The target was a translation elongation factor EFTu-like domain-containing protein from Rubroshorea leprosula.

Target sequence: MPLVEWPCLFEVLDAVEIAPRDLKGPSRMPIIDKFKDMGTVVMGKVESGTMCEGDSLLVMPNKAQVKVLAIYCDEDKAIRAGPGENLQVKLSGIEEEDVLSGFVLCSVGKCFKL

Starting nanobody, numbered sequentially along the chain: EVQLVESGGGLVQPGGSLRLSCVGSGRIASRYRMGWYRQAPGQEPEFLARISVFGKINYADSVKGRFTISRDLAKSTVYLQMDYLKPEDTAVYYCNARSWYGSREAWGQGTQVTVSS

All structures and effects on binding were predicted from computer-built interfaces, not measured.

The first candidate combined Y32S in CDR1, V53I in CDR2 and R104L in CDR3, and by the model it was far less likely to bind than the starting nanobody. Binder R104 had formed a salt bridge with target D37, which binder Y32 only grazed, and V53 had rested against target Q88. The edited binder could not be placed reliably, so no new contacts could explain the drop.

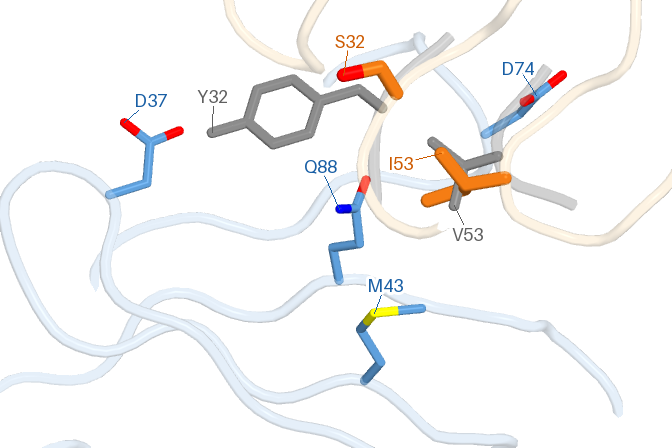
V53I and Y32S near target D37 and Q88, with old side chains gray, new ones orange and target residues blue. Throughout, dashed lines are the polar contacts of just the one model drawn; the text follows the consensus of the predictions, so the two can differ.

A29S and Y101N left the modelled likelihood of binding about the same. Binder position 29 had no lasting contact either way. N101 still lay against target Y72 but lost the tyrosine's hydrogen bond to target D37. Binder W100 picked up a bond to that aspartate, perhaps compensating, while R31 lost its polar contacts. The starting design was retained.

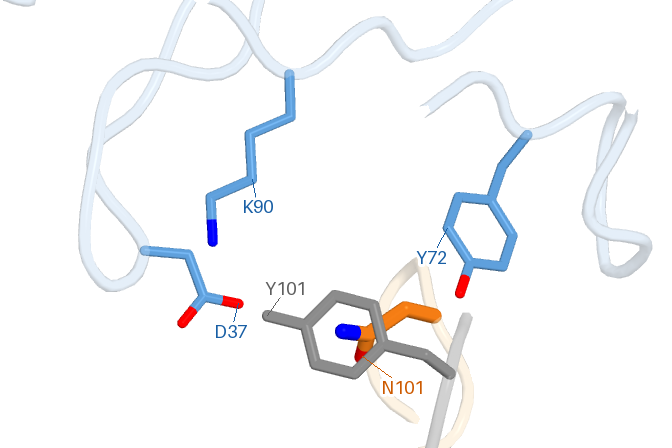
Y101N beside target D37, Y72 and K90.

With R27S and F54W, the binder was about as likely to bind as before, by the model. S27 gave up a salt bridge to target D33. In CDR2, the larger W54 kept the phenylalanine's packing against target M43, D74, N86 and L87 and exchanged Q88 for I32, suggesting room for another large aromatic ring. Neither edit was kept.

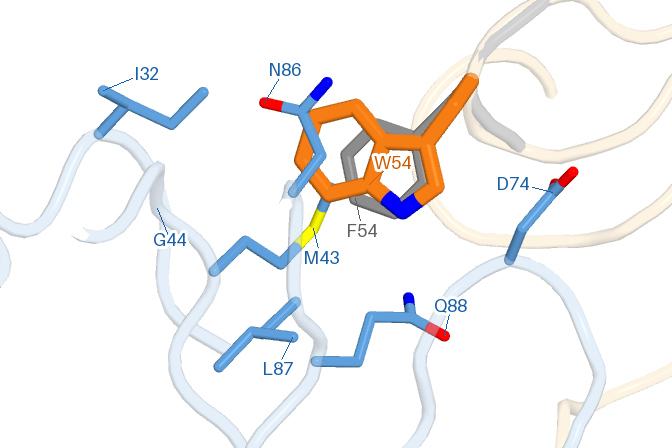
F54W among target I32, M43, D74, N86 and L87.

R27D, S30P and S99R made binding far less likely in the model. Binder R27 had paired with target D33, while S30 and S99 had only skimmed the target. No dependable structure emerged, but an aspartate facing target D33 could have been repelled, and proline might have distorted CDR1.

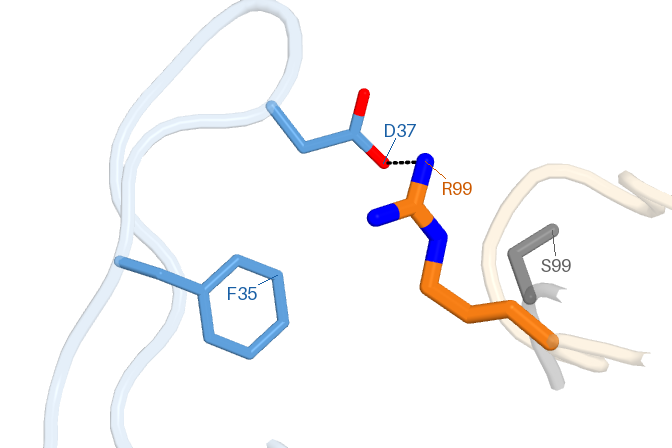
S99R near target F35 and D37.

The candidate carrying I28V and Y101F was more likely to bind, by the model. Binder position 28 made no steady contact before or after. Y101 had hydrogen-bonded to target D37, whereas F101 settled against target V41, A70, Y72, Q88, V89 and K90, and binder S99 bonded to the aspartate instead. Removing the hydroxyl probably let the ring bury itself against the target's strands. This became the best design so far.

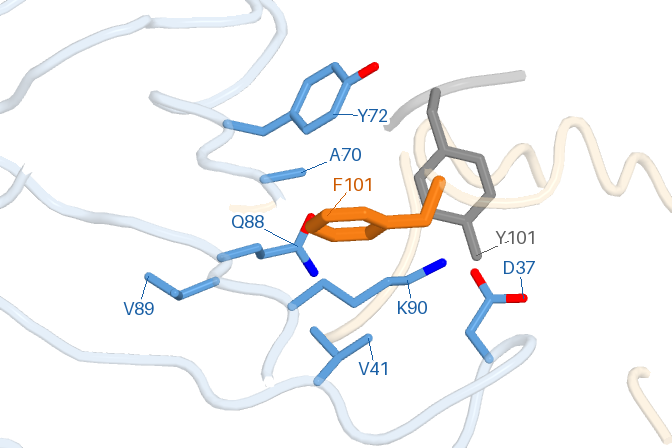
Y101F near target V41, A70, Y72 and K90, with the old binder overlaid on the new pose.

Adding S30D, R31K and G102L gave a candidate predicted to be far less likely to bind. Binder R31 had formed a salt bridge with target D33, packed against F35 and hydrogen-bonded to the K34 backbone, while its own backbone bonded to target Q88. Lysine may not reproduce the bonding of arginine's broad guanidinium group, but without a trustworthy new structure the cause remained open.

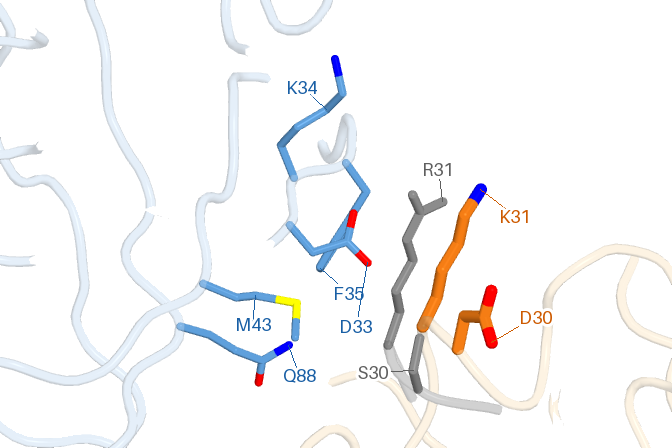
R31K and S30D beside target D33, K34 and F35.

The pair R31L and G102I left the binder far less likely to bind, by the model. L31 still touched target F35 but made none of the arginine's polar contacts. In CDR3, I102 pressed a nonpolar side chain against charged target D37. Either change could have been costly.

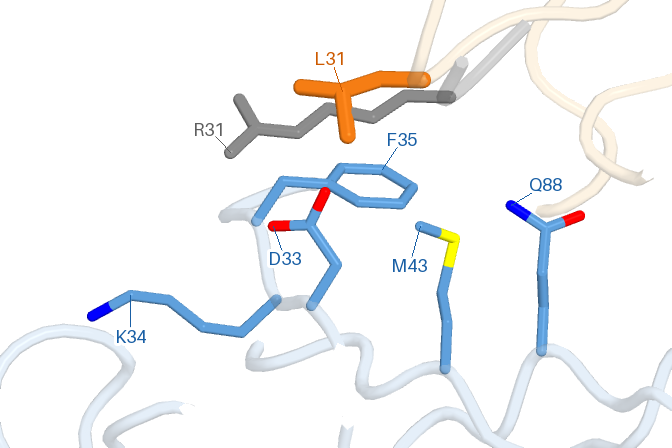
R31L near target D33, K34 and F35.

R31Y with R50L made predicted binding less likely. Y31 preserved the hydrogen bonds to target K34 and Q88 and packed against F35 and M43, but offered target D33 a hydrogen bond in place of a salt bridge. L50 lost a salt bridge to target E75. Removing positive charge opposite these acidic residues plausibly outweighed the added packing.

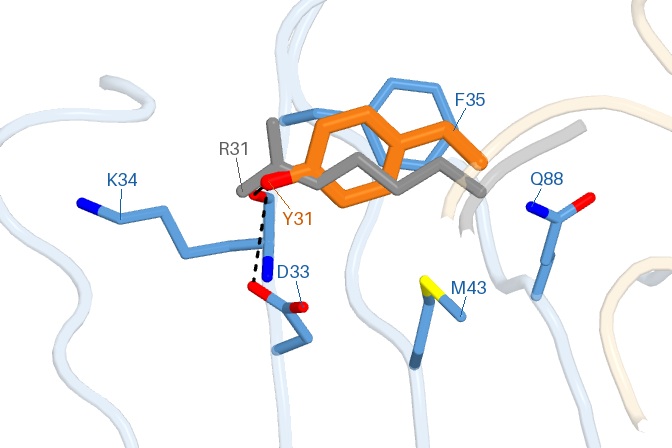
R31Y among target D33, F35 and M43.

After F54H and F101E, the model found the binder far less likely to bind. H54 hydrogen-bonded to target D74 but no longer covered target M43, L87 or Q88. E101 traded the ring's broad packing for a salt bridge with target K90. The new polar contacts apparently could not repay the loss of buried surface.

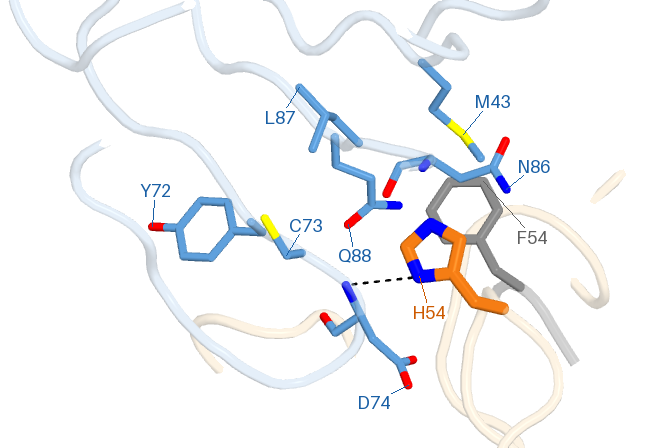
F54H near target M43, D74 and N86.

Next came S52G, F101W and R104G, which together made binding more likely, by the model. W101 kept most of the phenylalanine's contacts, reached target F35 and D37, and hydrogen-bonded to target Q88. Indole offers both a wide face and a hydrogen-bond donor, which may suit this partly polar patch. G52 gave up a hydrogen bond to target D74, and G104 lost only a marginal contact, while binder Y32 and S103 gained bonds to target D37. All three edits were carried forward, their separate contributions unknown.

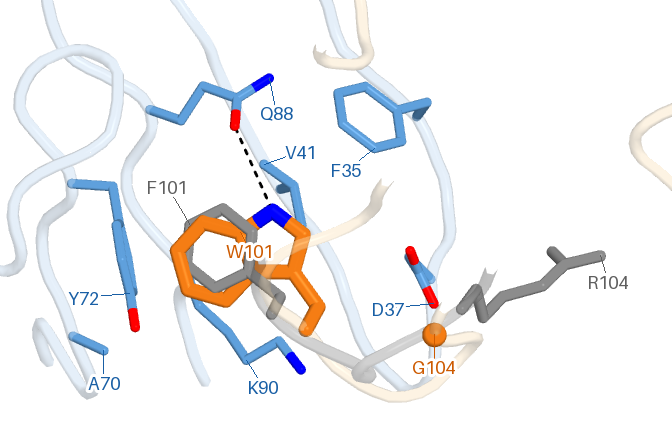
F101W and R104G with target F35, D37, Y72 and Q88.

On this new background, V28I and W101D made modelled binding far less likely. Binder position 28 again had no steady partner. D101 kept only the packing with target Y72 and brought its negative charge close to target D37, and the binder shifted. Lost packing and repulsion were the likely causes.

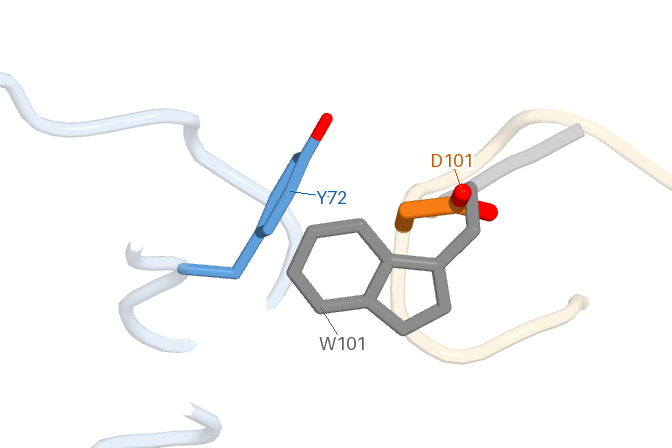
W101D beside target Y72, with the old binder overlaid on the new pose.

The candidate with R31Y, K56N and G102K was less likely to bind than the best design so far, by the model. Y31 lay against target D33, F35 and M43 but lacked the salt bridge and the bond to the target's K34 backbone. K102 lost the glycine's backbone hydrogen bond to target D37. A new bond from N56 to target D74 seemingly did not compensate.

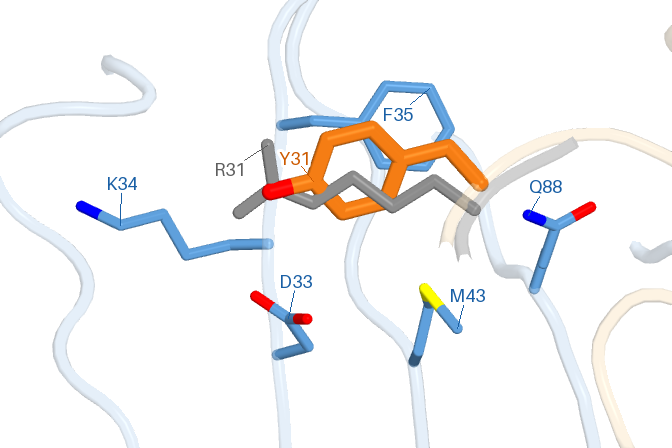
R31Y beside target D33, K34, F35 and M43.

R50H and G52A made binding neither more nor less likely in the model. H50 lost the salt bridge to target E75, while the methyl group of A52 came to rest against that glutamate. Either the bridge was dispensable or the new packing offset it. The edits were not adopted.

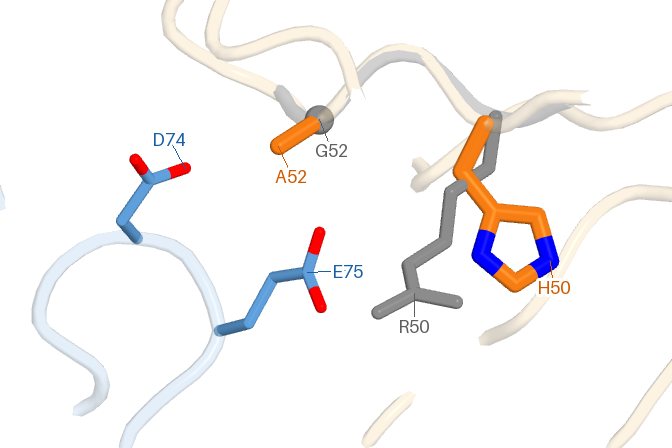
G52A and R50H near target D74 and E75.

When R50H was paired with G102V, the binder was predicted to be less likely to bind. H50 only brushed target E75, and V102 lost the backbone hydrogen bond to target D37. Since R50H had been tolerated alongside G52A, valine was the likelier cause, perhaps because its branched side chain disfavored a loop shape open to glycine.

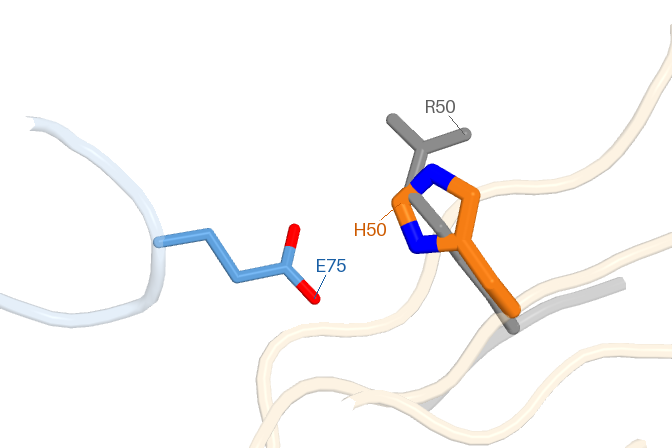
R50H beside target E75.

The CDR3 edits W100H, W101Q and S103Y gave a candidate less likely to bind, by the model. H100 stayed against target Y72 and E75 but lost a bond to the target's D74 backbone. Q101 hydrogen-bonded to target Y72 yet left the rest of the tryptophan's patch uncovered. Y103 exchanged hydrogen bonds to target D37 for packing against M38. Each edit surrendered something, so none could be singled out.

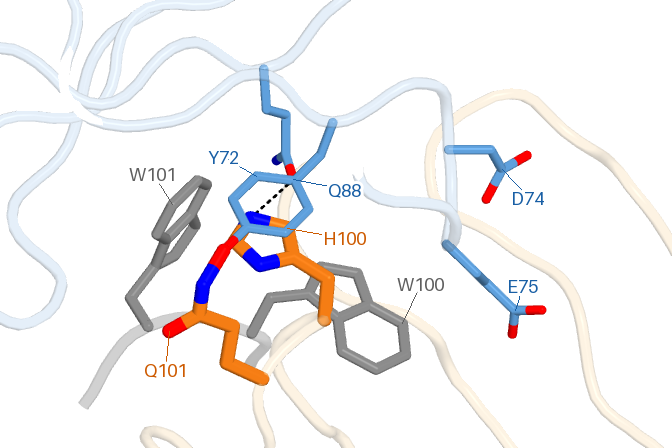
W101Q and W100H near target Y72, D74 and E75, with the old binder overlaid on the new pose.

With R31K and W101N, binding became far less likely in the model. K31 retained only its contact with target F35, and N101 only that with target Y72, as the binder moved on the surface. Positive charge alone thus did not preserve the R31 network here. Asparagine at binder position 101 had earlier been tolerated in place of tyrosine, probably because tyrosine had less packing to lose than tryptophan.

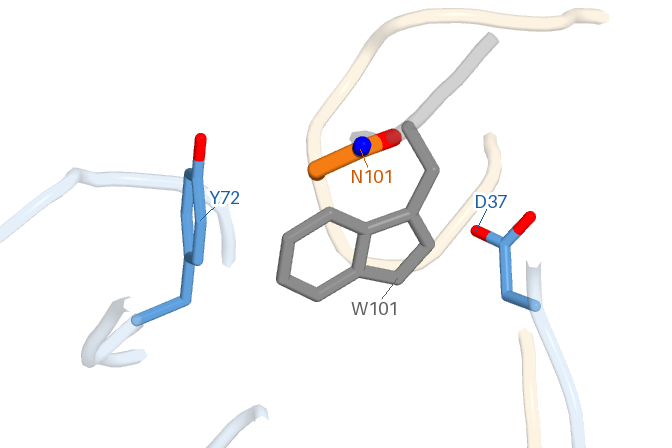
W101N near target D37 and Y72, with the old binder overlaid on the new pose.

G52S and W100Y produced a binder more likely to bind, by the model. The restored S52 again hydrogen-bonded to target D74 and touched E75. Y100 fitted against target Y72, D74, E75 and Q88, bonding to D74 through its side chain and to Y72 through its backbone. Binder F54 regained a backbone bond to target D74, and binder K56 formed a salt bridge with target E75. The added hydroxyls probably helped organize both loops around this acidic pair, and the candidate became the best design so far.

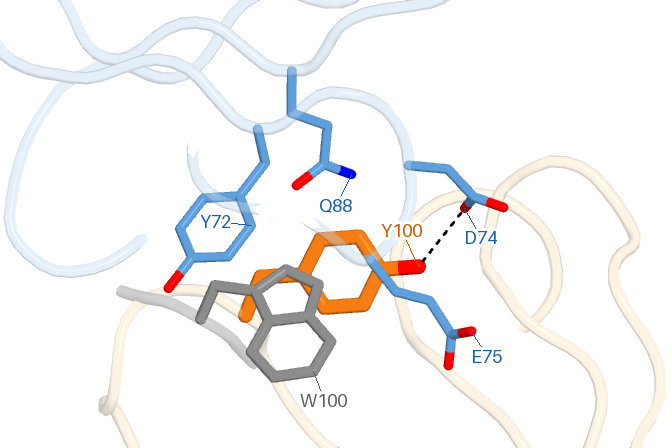
W100Y among target Y72, D74, E75 and Q88.

R31F together with F54Y was predicted to make binding far less likely. F31 held no lasting contact, so the arginine's whole network disappeared. Y54 gained a hydrogen bond to the backbone of target L87 but lost its hold on target D74, to which binder Y100 also stopped bonding. Losses at both sites may have contributed.

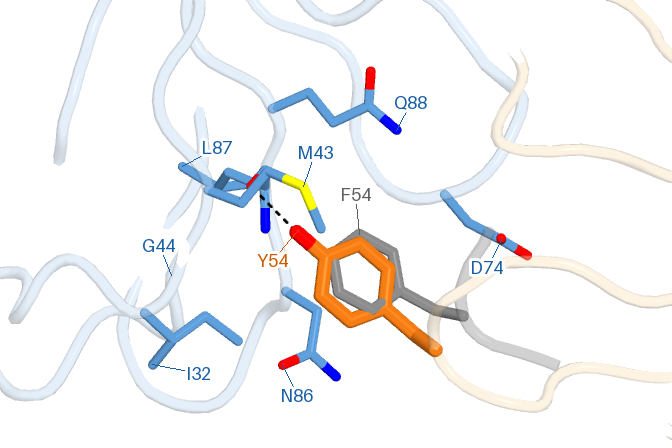
F54Y near target M43, D74, N86 and L87.

The combination of R31Y and F54H was less likely to bind, by the model. Y31 reproduced much of the arginine's bonding, though not the salt bridge with target D33. H54 bonded to target D74 but lost packing against M43 and L87, and binder Y100 lost its hydrogen bonds. These polar rings appeared to be only partial substitutes, and neither was kept.

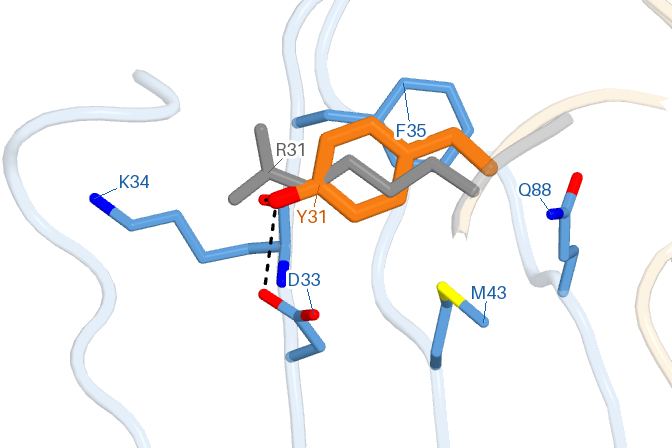
R31Y with target D33, K34, F35 and Q88.

The best design overall was the one obtained with G52S and W100Y. It differed from the start by I28V, W100Y, Y101W and R104G, had a confidently predicted interface, and was far more likely to bind than the starting nanobody, by the model.

Final sequence: EVQLVESGGGLVQPGGSLRLSCVGSGRVASRYRMGWYRQAPGQEPEFLARISVFGKINYADSVKGRFTISRDLAKSTVYLQMDYLKPEDTAVYYCNARSYWGSGEAWGQGTQVTVSS

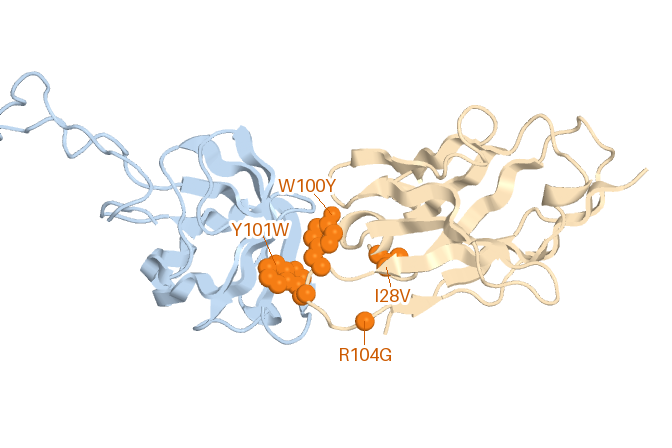
The whole final complex, with the target pale blue, the binder pale orange and side chains that differ from the start as orange spheres.

The predictions favored a binder that laid aromatic rings on the target's strands and met the surrounding acidic residues with hydrogen-bond donors or positive charge. Binder position 101 did best with phenylalanine or tryptophan over target V41, A70, Y72, Q88 and K90. Position 54 suited phenylalanine, with tryptophan apparently tolerated, against target M43, N86 and L87. Arginine was preferred at binder position 31, facing target D33, K34 and F35. Binder S52 and Y100 were favored together at target D74 and E75, while S99, G102 and S103 provided small residues beside target D37. The salt bridges from binder R27 and R50 seemed more negotiable.

Because edits always came in groups, these preferences were inferences. The predictions argued against replacing binder R31, enlarging G102, putting histidine at position 54, or exchanging the well-packed ring at 101 for a polar or, especially, an acidic side chain.